Tuning a nanobody against the Mical calponin-homology domain

The starting design is a nanobody that sits against helices and loops of the calponin-homology (CH) domain of [F-actin]-monooxygenase Mical from Drosophila melanogaster.

Target sequence: LPQGATLLRWISAQLHSYQFIPELKEASDVFRNGRVLCALINRYRPDLIDYAATKDMSPVECNELSFAVLERELHIDRVMSAKQSLDLTELESRIWLNYLDQICDLFR

Starting nanobody: EVQLVESGGGLVQPGRSLTLSCAASGFTFSTIIMGWYRQAPGKQRELVAAILDDRWTYADSVKGRFTISRDNAKNSIYLQMNSLRPEDTALYYCAAFIESGYRVYWGQGTQVTVSS

Structure prediction before any mutation:
């Protein structure tokens, strides 16, 4: 099985009622439009991110918001900058899967 | 217990070189992604370089100037930093990304200051 497939399927399942969530087949799909983490945080902590407010934000802006909230409010350390989240090599993708698992472990 | 200890930081003039070292213990070194990160005051933490086996990646800002390497016998990674610039000034720290349990471990960091 591809690395992280179970994690990505879990994330998709949590967000089934959210608009603008892409199909998640690899780590880069989580970050490409920036809305996936915003939605996930909103689903479990709607007090921290207003998902509707992200509709006019760029992918980098959305990811920056998510990373800042995760670090400040939820105590999950950043592993790369928001700009680095958009152009992933294979090795970077594995680092991001580690980060995503920490986030999902927080909510499971 | 996982431990990461960085060394090699210091004050250097622009254009000079430094080598950072990170000694790791408490895990099986060869199956772990290791990386160097940096954070300047008021900036986001950013990945500088990472290594797994014979694969590596570099931030665009350091390509051609910095080289990451590993020594499995010493459970260590290194960062050779050449042609240093003032914008490289930051706290540099080592990270280990342990896929079992999806844990990230951070060292305490070593300061690199590039100034005239």
């Amino acid at each position: 099985l591809p690395q992280g497939a179970t994690l990505l399927r879990w994330i998709s399942a949590q967000l089934h009622s959210y608009q603008f969530i892409p199909e998640l087949k690899e780590a880069s799909d989580v970050f490409r439009n920036g809305r996936v983490l915003c939605a996930l945080i909103n689903r479990y902590r709607p007090d921290l991110i207003d998902y509707a407010a992200t509709k006019d934000m760029s992918p980098v802006e959305c990811n920056e918001l998510s990373f800042a909230v995760l670090e400040r409010e939820l105590h999950i350390d950043r592993v790369m900058s928001a700009k680095q989240s958009l152009d992933l090599t294979e090795l970077e993708s594995r680092i991001w899967l580690n980060y995503l698992d920490q986030i999902c472990d927080l909510f499971r | 217990e996982v431990q990461l200890v960085e060394s090699g930081g210091g004050l250097v003039q622009p254009g000079r070189s430094l080598t950072l070292s990170c000694a790791a213990s408490g895990f099986t070194f060869s199956t772990i992604i290791m990386g160097w990160y940096r954070q300047a005051p008021g900036k986001q933490r950013e990945l500088v370089a990472a290594i797994l086996d014979d694969r590596w990646t570099y931030a665009d800002s350091v390509k051609g100037r910095f080289t990451i390497s590993r020594d499995n016998a010493k459970n260590s990674i290194y960062l050779q930093m050449n042609s240093l610039r003032p914008e490289d000034t930051a706290l540099y720290y080592c990270a280990a990304f342990i896929e079992s349990g999806y844990r990230v471990y951070w060292g305490q960091g070593t300061q690199v200051t590039v100034s005239s």

All structures and effects here come from a structure prediction model, and real binding may differ. Residues are numbered sequentially along each chain, not by an antibody scheme.

The binder's I33 in CDR1 and A50, L52 and T57 in CDR2 gather around target L91. In CDR3, F97 rests against target V79, I95 and N98, Y102 lies over target N98 and D101, and E99 forms a salt bridge with target R94. Framework residues Y37, Q44, L47 and W106 meet the target stretch from D77 to Q84. Each trial changes the template, meaning the best nanobody so far.

1. Problem: What does A59V/Y102H, in CDR2 and CDR3, do to the starting design? Solution: It ranks about the same, and the template stays. H102 hydrogen-bonds to target D101 but gives up the tyrosine's contact with target N98, perhaps an even trade. Binder position 59 only grazes target Q84 with either side chain.

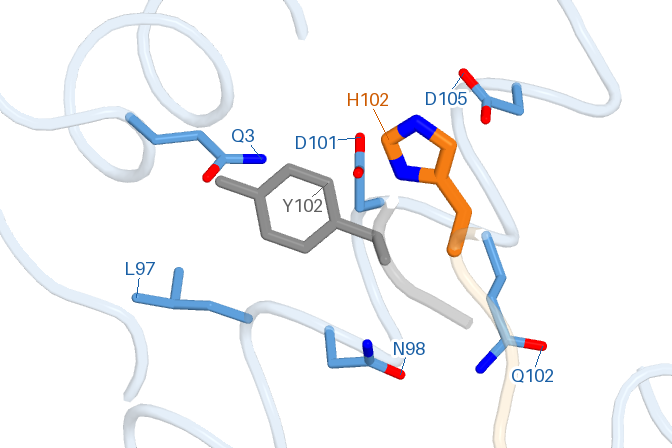
Y102H near target N98, D101 and D105, with the old side chain in gray, the new one in orange and target residues in blue. Each close-up shows one of several predicted models, with close polar atoms joined by dashes; the text counts only contacts that most of the models share.

2. Problem: How does R55E/Y102W fare, reversing a CDR2 charge and enlarging the CDR3 ring? Solution: The ranking hardly moves, so neither change is kept. Binder R55 pairs with target E90 but sits near the like charge of target R94, and glutamate removes both the attraction and the repulsion. W102 adds target L97 to the tyrosine's contacts, with no evident net benefit.

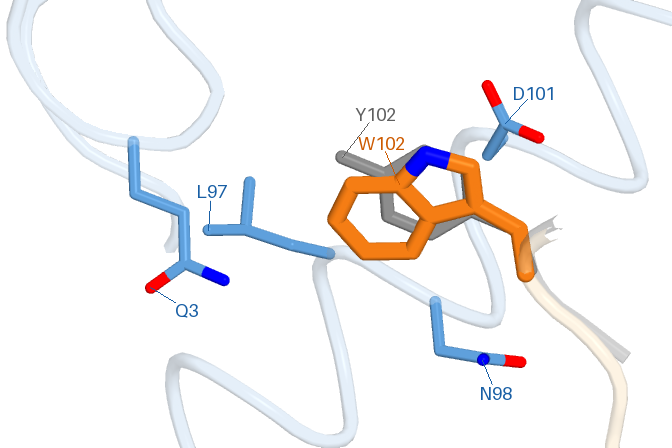
Y102W beside target Q3, L97, N98 and D101.

3. Problem: What follows from F97L/V104I, two hydrophobic swaps in CDR3? Solution: The variant ranks level with the template and is set aside. L97 holds on to target I95 but loses target V79 and N98, while I104, like the valine, only skims the surface. An aromatic ring at binder position 97 appears dispensable.

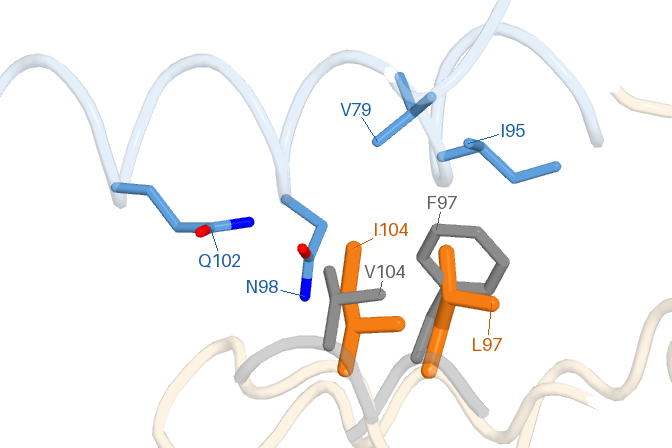
F97L/V104I with target V79, I95, N98 and Q102.

4. Problem: What happens when Y102K replaces the CDR3 ring with a flexible, positive side chain? Solution: It is predicted to stabilize the complex and becomes the template. The ring's packing against target N98 and D101 gives way to a backbone hydrogen bond with target Q102. The pose also adjusts: binder L52 reaches target R94, binder T57 bonds to target E92, and binder E99 trades its salt bridge for a backbone bond to target N98. Lysine plausibly suits the acidic surroundings of target D101 and D105, though it makes no salt bridge in this model.

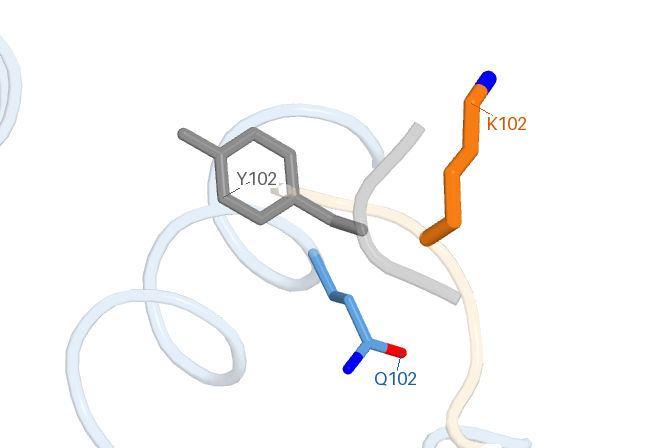
Y102K near target Q102, with the old binder laid onto the new pose.

5. Problem: Where does F97G/S100D rank, with one CDR3 side chain removed and another made acidic? Solution: Far lower, and the binder can no longer be placed reliably. In the template, F97 covers target I95 and S100 lies near target D101. Glycine may leave a gap and loosen the loop, and aspartate may repel target D101, but the two effects cannot be separated.

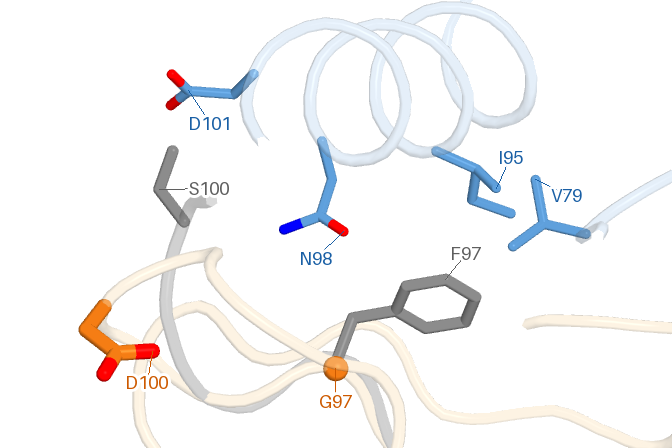
F97G/S100D laid onto the earlier design's pose, with target V79, I95, N98 and D101.

6. Problem: How does the complex respond to K102F? Solution: This change is predicted to destabilize it. F102 lies against target N98 and D101 as tyrosine does, and the contacts that binder L52, T57 and E99 gain with lysine disappear. A ring here seems to favor the earlier, lower-ranked arrangement.

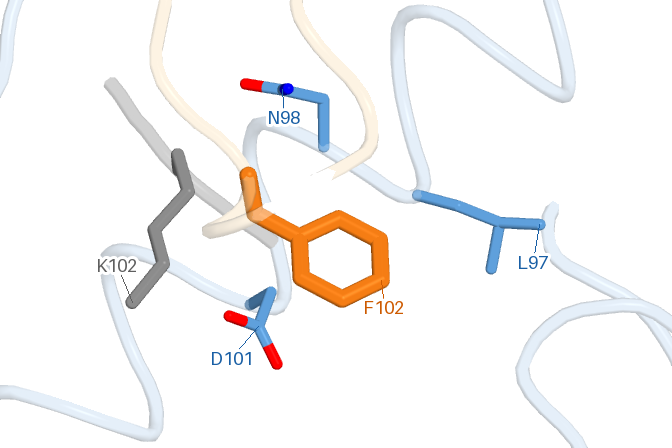
K102F with target L97, N98 and D101, the old binder laid onto the new pose.

7. Problem: What comes of E99S/K102L, which removes two CDR3 charges? Solution: The variant ranks lower. S99 loses the backbone bond to target N98, and L102 leans on target D101 without the bond to target Q102. Either loss could matter, although the result fits the idea that a hydrophobic side chain cannot stand in for this lysine.

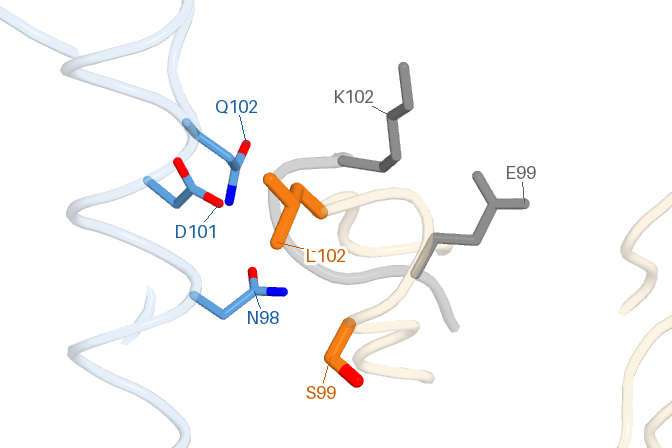
E99S/K102L beside target N98, D101 and Q102.

8. Problem: What is the effect of R55L/F97I, putting aliphatic side chains in CDR2 and CDR3? Solution: The pair ranks higher and is carried forward. L55 rests against target E90, giving up the salt bridge but also removing a positive charge beside target R94. I97 touches target N98 as well as I95. Less repulsion, a closer fit or both may account for the gain.

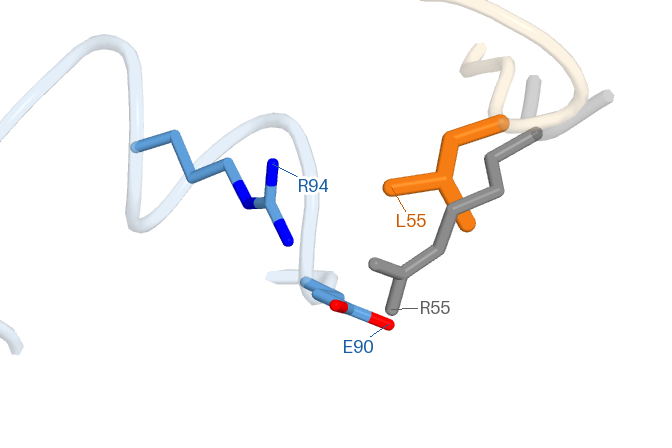
R55L with target E90 and R94.

9. Problem: How do two large CDR3 rings, I97W/K102Y, compare with the template? Solution: They are predicted to destabilize the complex greatly. In this template K102 has a salt bridge to target D105, which tyrosine exchanges for contacts with target Q3 and D101. W97 meets the same target residues as isoleucine despite its bulk. The lost charge pair probably contributes, and crowding may add to it.

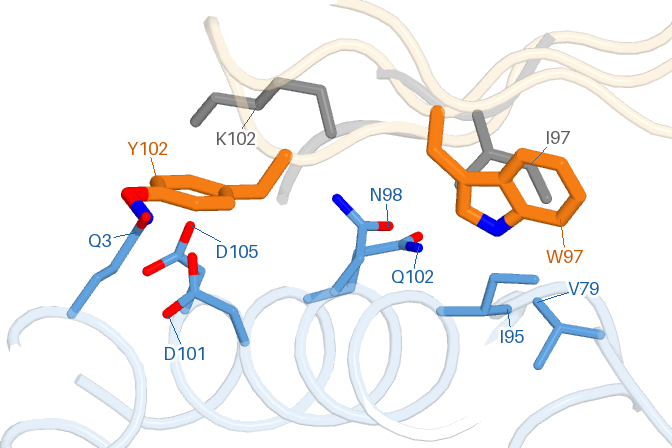
I97W/K102Y among target Q3, I95, N98, D101 and D105.

10. Problem: What does the polar change I97Q do on its own? Solution: Predicted stability is essentially unchanged, and isoleucine stays. Q97 keeps contact with target N98 but not I95, and binder Y37 loses its bond to the backbone of target V79. This CDR3 position appears to tolerate a medium-sized polar side chain.

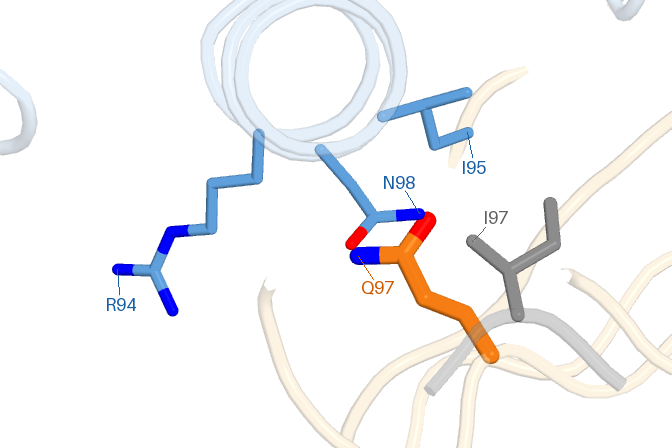
I97Q near target R94, I95 and N98.

11. Problem: Where does I32T/R103K, in CDR1 and CDR3, place the design? Solution: It ranks higher and becomes the template. Binder position 32 has no lasting target contact before or after, and K103 only brushes target N98 and Q102, so their own contacts do not explain the gain. The effect may be indirect: neighboring K102 gains a salt bridge to target D101, though it also nears the positive target R108.

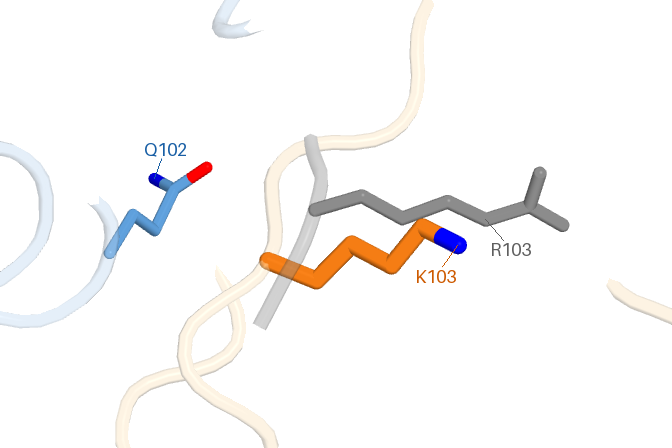
R103K beside target Q102.

12. Problem: What if I33F/I97S enlarges a CDR1 side chain and shrinks one in CDR3? Solution: The design ranks far lower, with no dependable binding pose. The template's two isoleucines together cover target L91, I95 and N98. Phenylalanine may be too bulky for that fit and serine too small, but neither is tested alone.

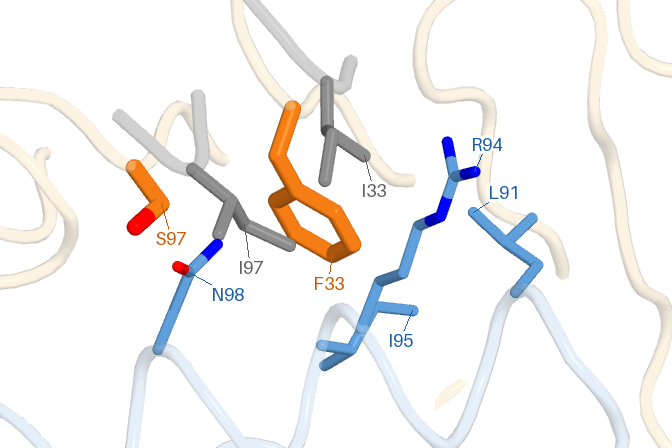
I33F/I97S with target L91, R94, I95 and N98.

13. Problem: What results from G101R/K103S, which moves a positive charge along CDR3? Solution: It is predicted to stabilize the complex, and both changes join the template. S103 makes a backbone hydrogen bond to target N98, while binder I98 loses its own and binder K102 loses its bridge to target D101. R101, like the glycine, has no steady partner. A shift in loop shape may be responsible, since the contacts show no obvious net gain.

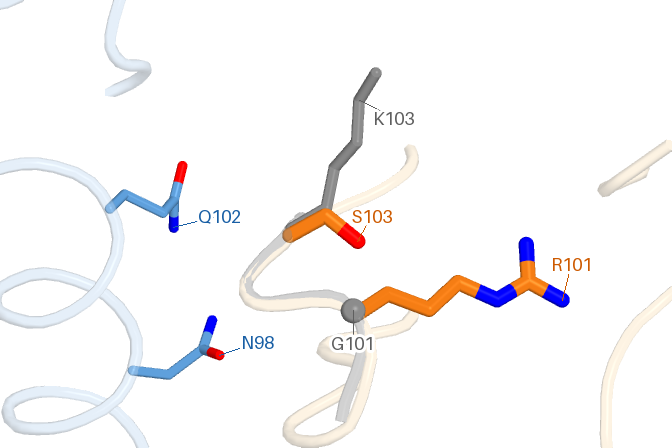
G101R/K103S near target N98 and Q102.

14. Problem: How does I33H/V104Y fare, with new rings in CDR1 and CDR3? Solution: A large destabilization is predicted. Y104 gains contacts with target V79, I95, N98 and Q102, but H33 leaves target L91 and I95 for R94, and binder Y37, E99 and S103 lose polar links. Added contact at one spot apparently cannot offset the disruption elsewhere, whichever change causes it.

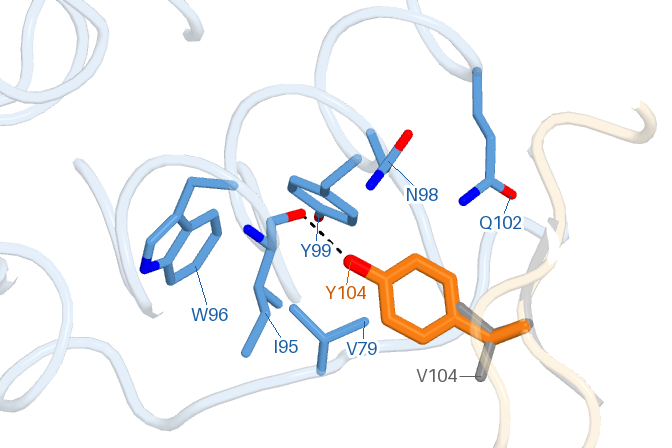
V104Y among target V79, I95, N98 and Q102.

15. Problem: What does T57R/S103Y do, with larger side chains in CDR2 and CDR3? Solution: It ranks much lower. R57 replaces threonine's hydrogen bond to target E92 with a salt bridge, and Y103 keeps the backbone bond to target N98. These local contacts do not explain the drop. Binder W106 loses its packing against target D77, which may mean the added bulk shifts the nanobody.

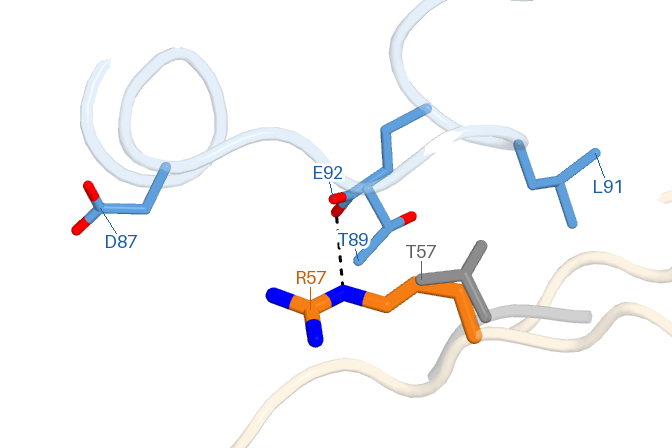
T57R with target D87, T89, L91 and E92.

16. Problem: How does T57L/V104H, in the same two loops, compare? Solution: The pair is predicted to destabilize the complex. L57 touches target L91 and E92, but its side chain cannot make threonine's hydrogen bond. H104 bonds to target N98 and Q102, while binder L55 and I97 lose target L91 and I95, respectively. The larger side chains may be displacing useful neighbors.

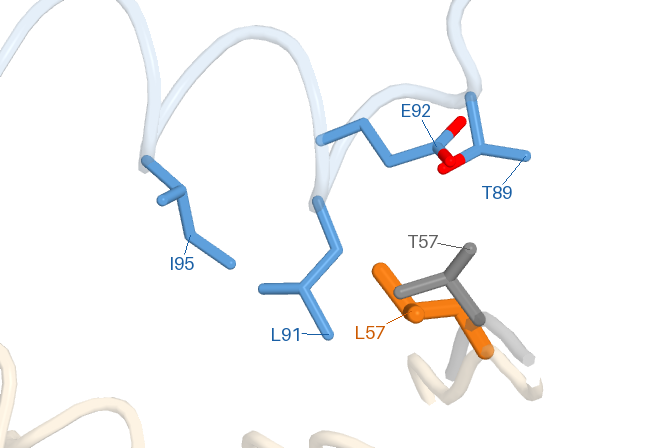
T57L beside target T89, L91, E92 and I95.

17. Problem: What happens when A50L lengthens a small CDR2 side chain? Solution: It ranks on a par with the template, which stays. L50 presses against target L91, E92 and I95, where alanine makes little contact, but binder T57 loses its hydrogen bond to target E92. The gain and the loss may cancel.

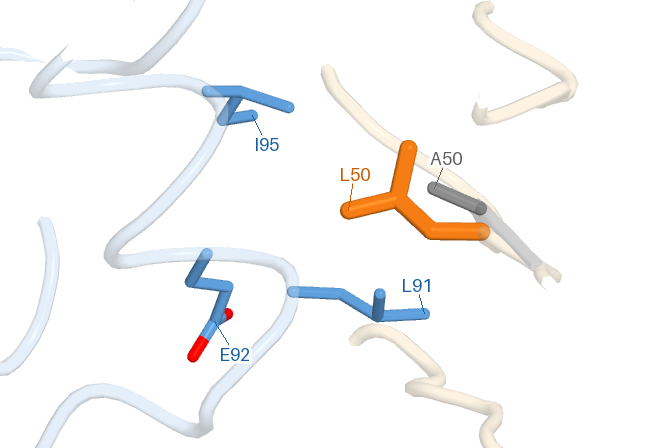
A50L with target L91, E92 and I95.

The best design overall is the template from trial 13. It carries I32T/R55L/F97I/G101R/Y102K/R103S relative to the start, ranks far higher, and has a confidently predicted interface.

Final nanobody: EVQLVESGGGLVQPGRSLTLSCAASGFTFSTTIMGWYRQAPGKQRELVAAILDDLWTYADSVKGRFTISRDNAKNSIYLQMNSLRPEDTALYYCAAIIESRKSVYWGQGTQVTVSS

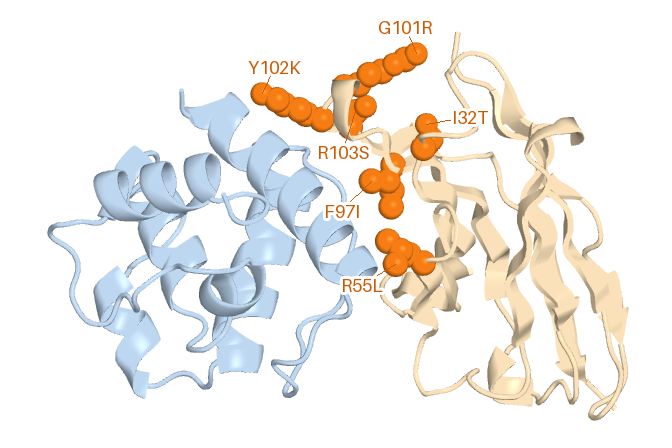
The whole final complex, with the target in pale blue, the binder in pale orange and side chains that differ from the start as orange spheres.

Against this target, the predictions favor moderately sized aliphatic side chains over target L91 and I95, supplied by binder I33, L55 and I97. Binder position 97 also tolerates leucine or glutamine. At binder position 102 they favor lysine, which can reach acidic target D101 or D105, over a ring. This is the best-supported preference, because single changes test it.

Around that core, the favored design keeps a set of polar links: binder T57 to target E92, binder E99 to target R94, and a backbone bond between binder S103 and target N98. Framework Y37, Q44 and W106 hold the target loop from D77 to V79.

The predictions argue against glycine, serine or tryptophan at binder position 97, rings at 33 or 104, and larger replacements for T57, though each warning rests on paired changes. They favor compact side chains that preserve the existing fit over bulky ones that gain contacts at their neighbors' expense.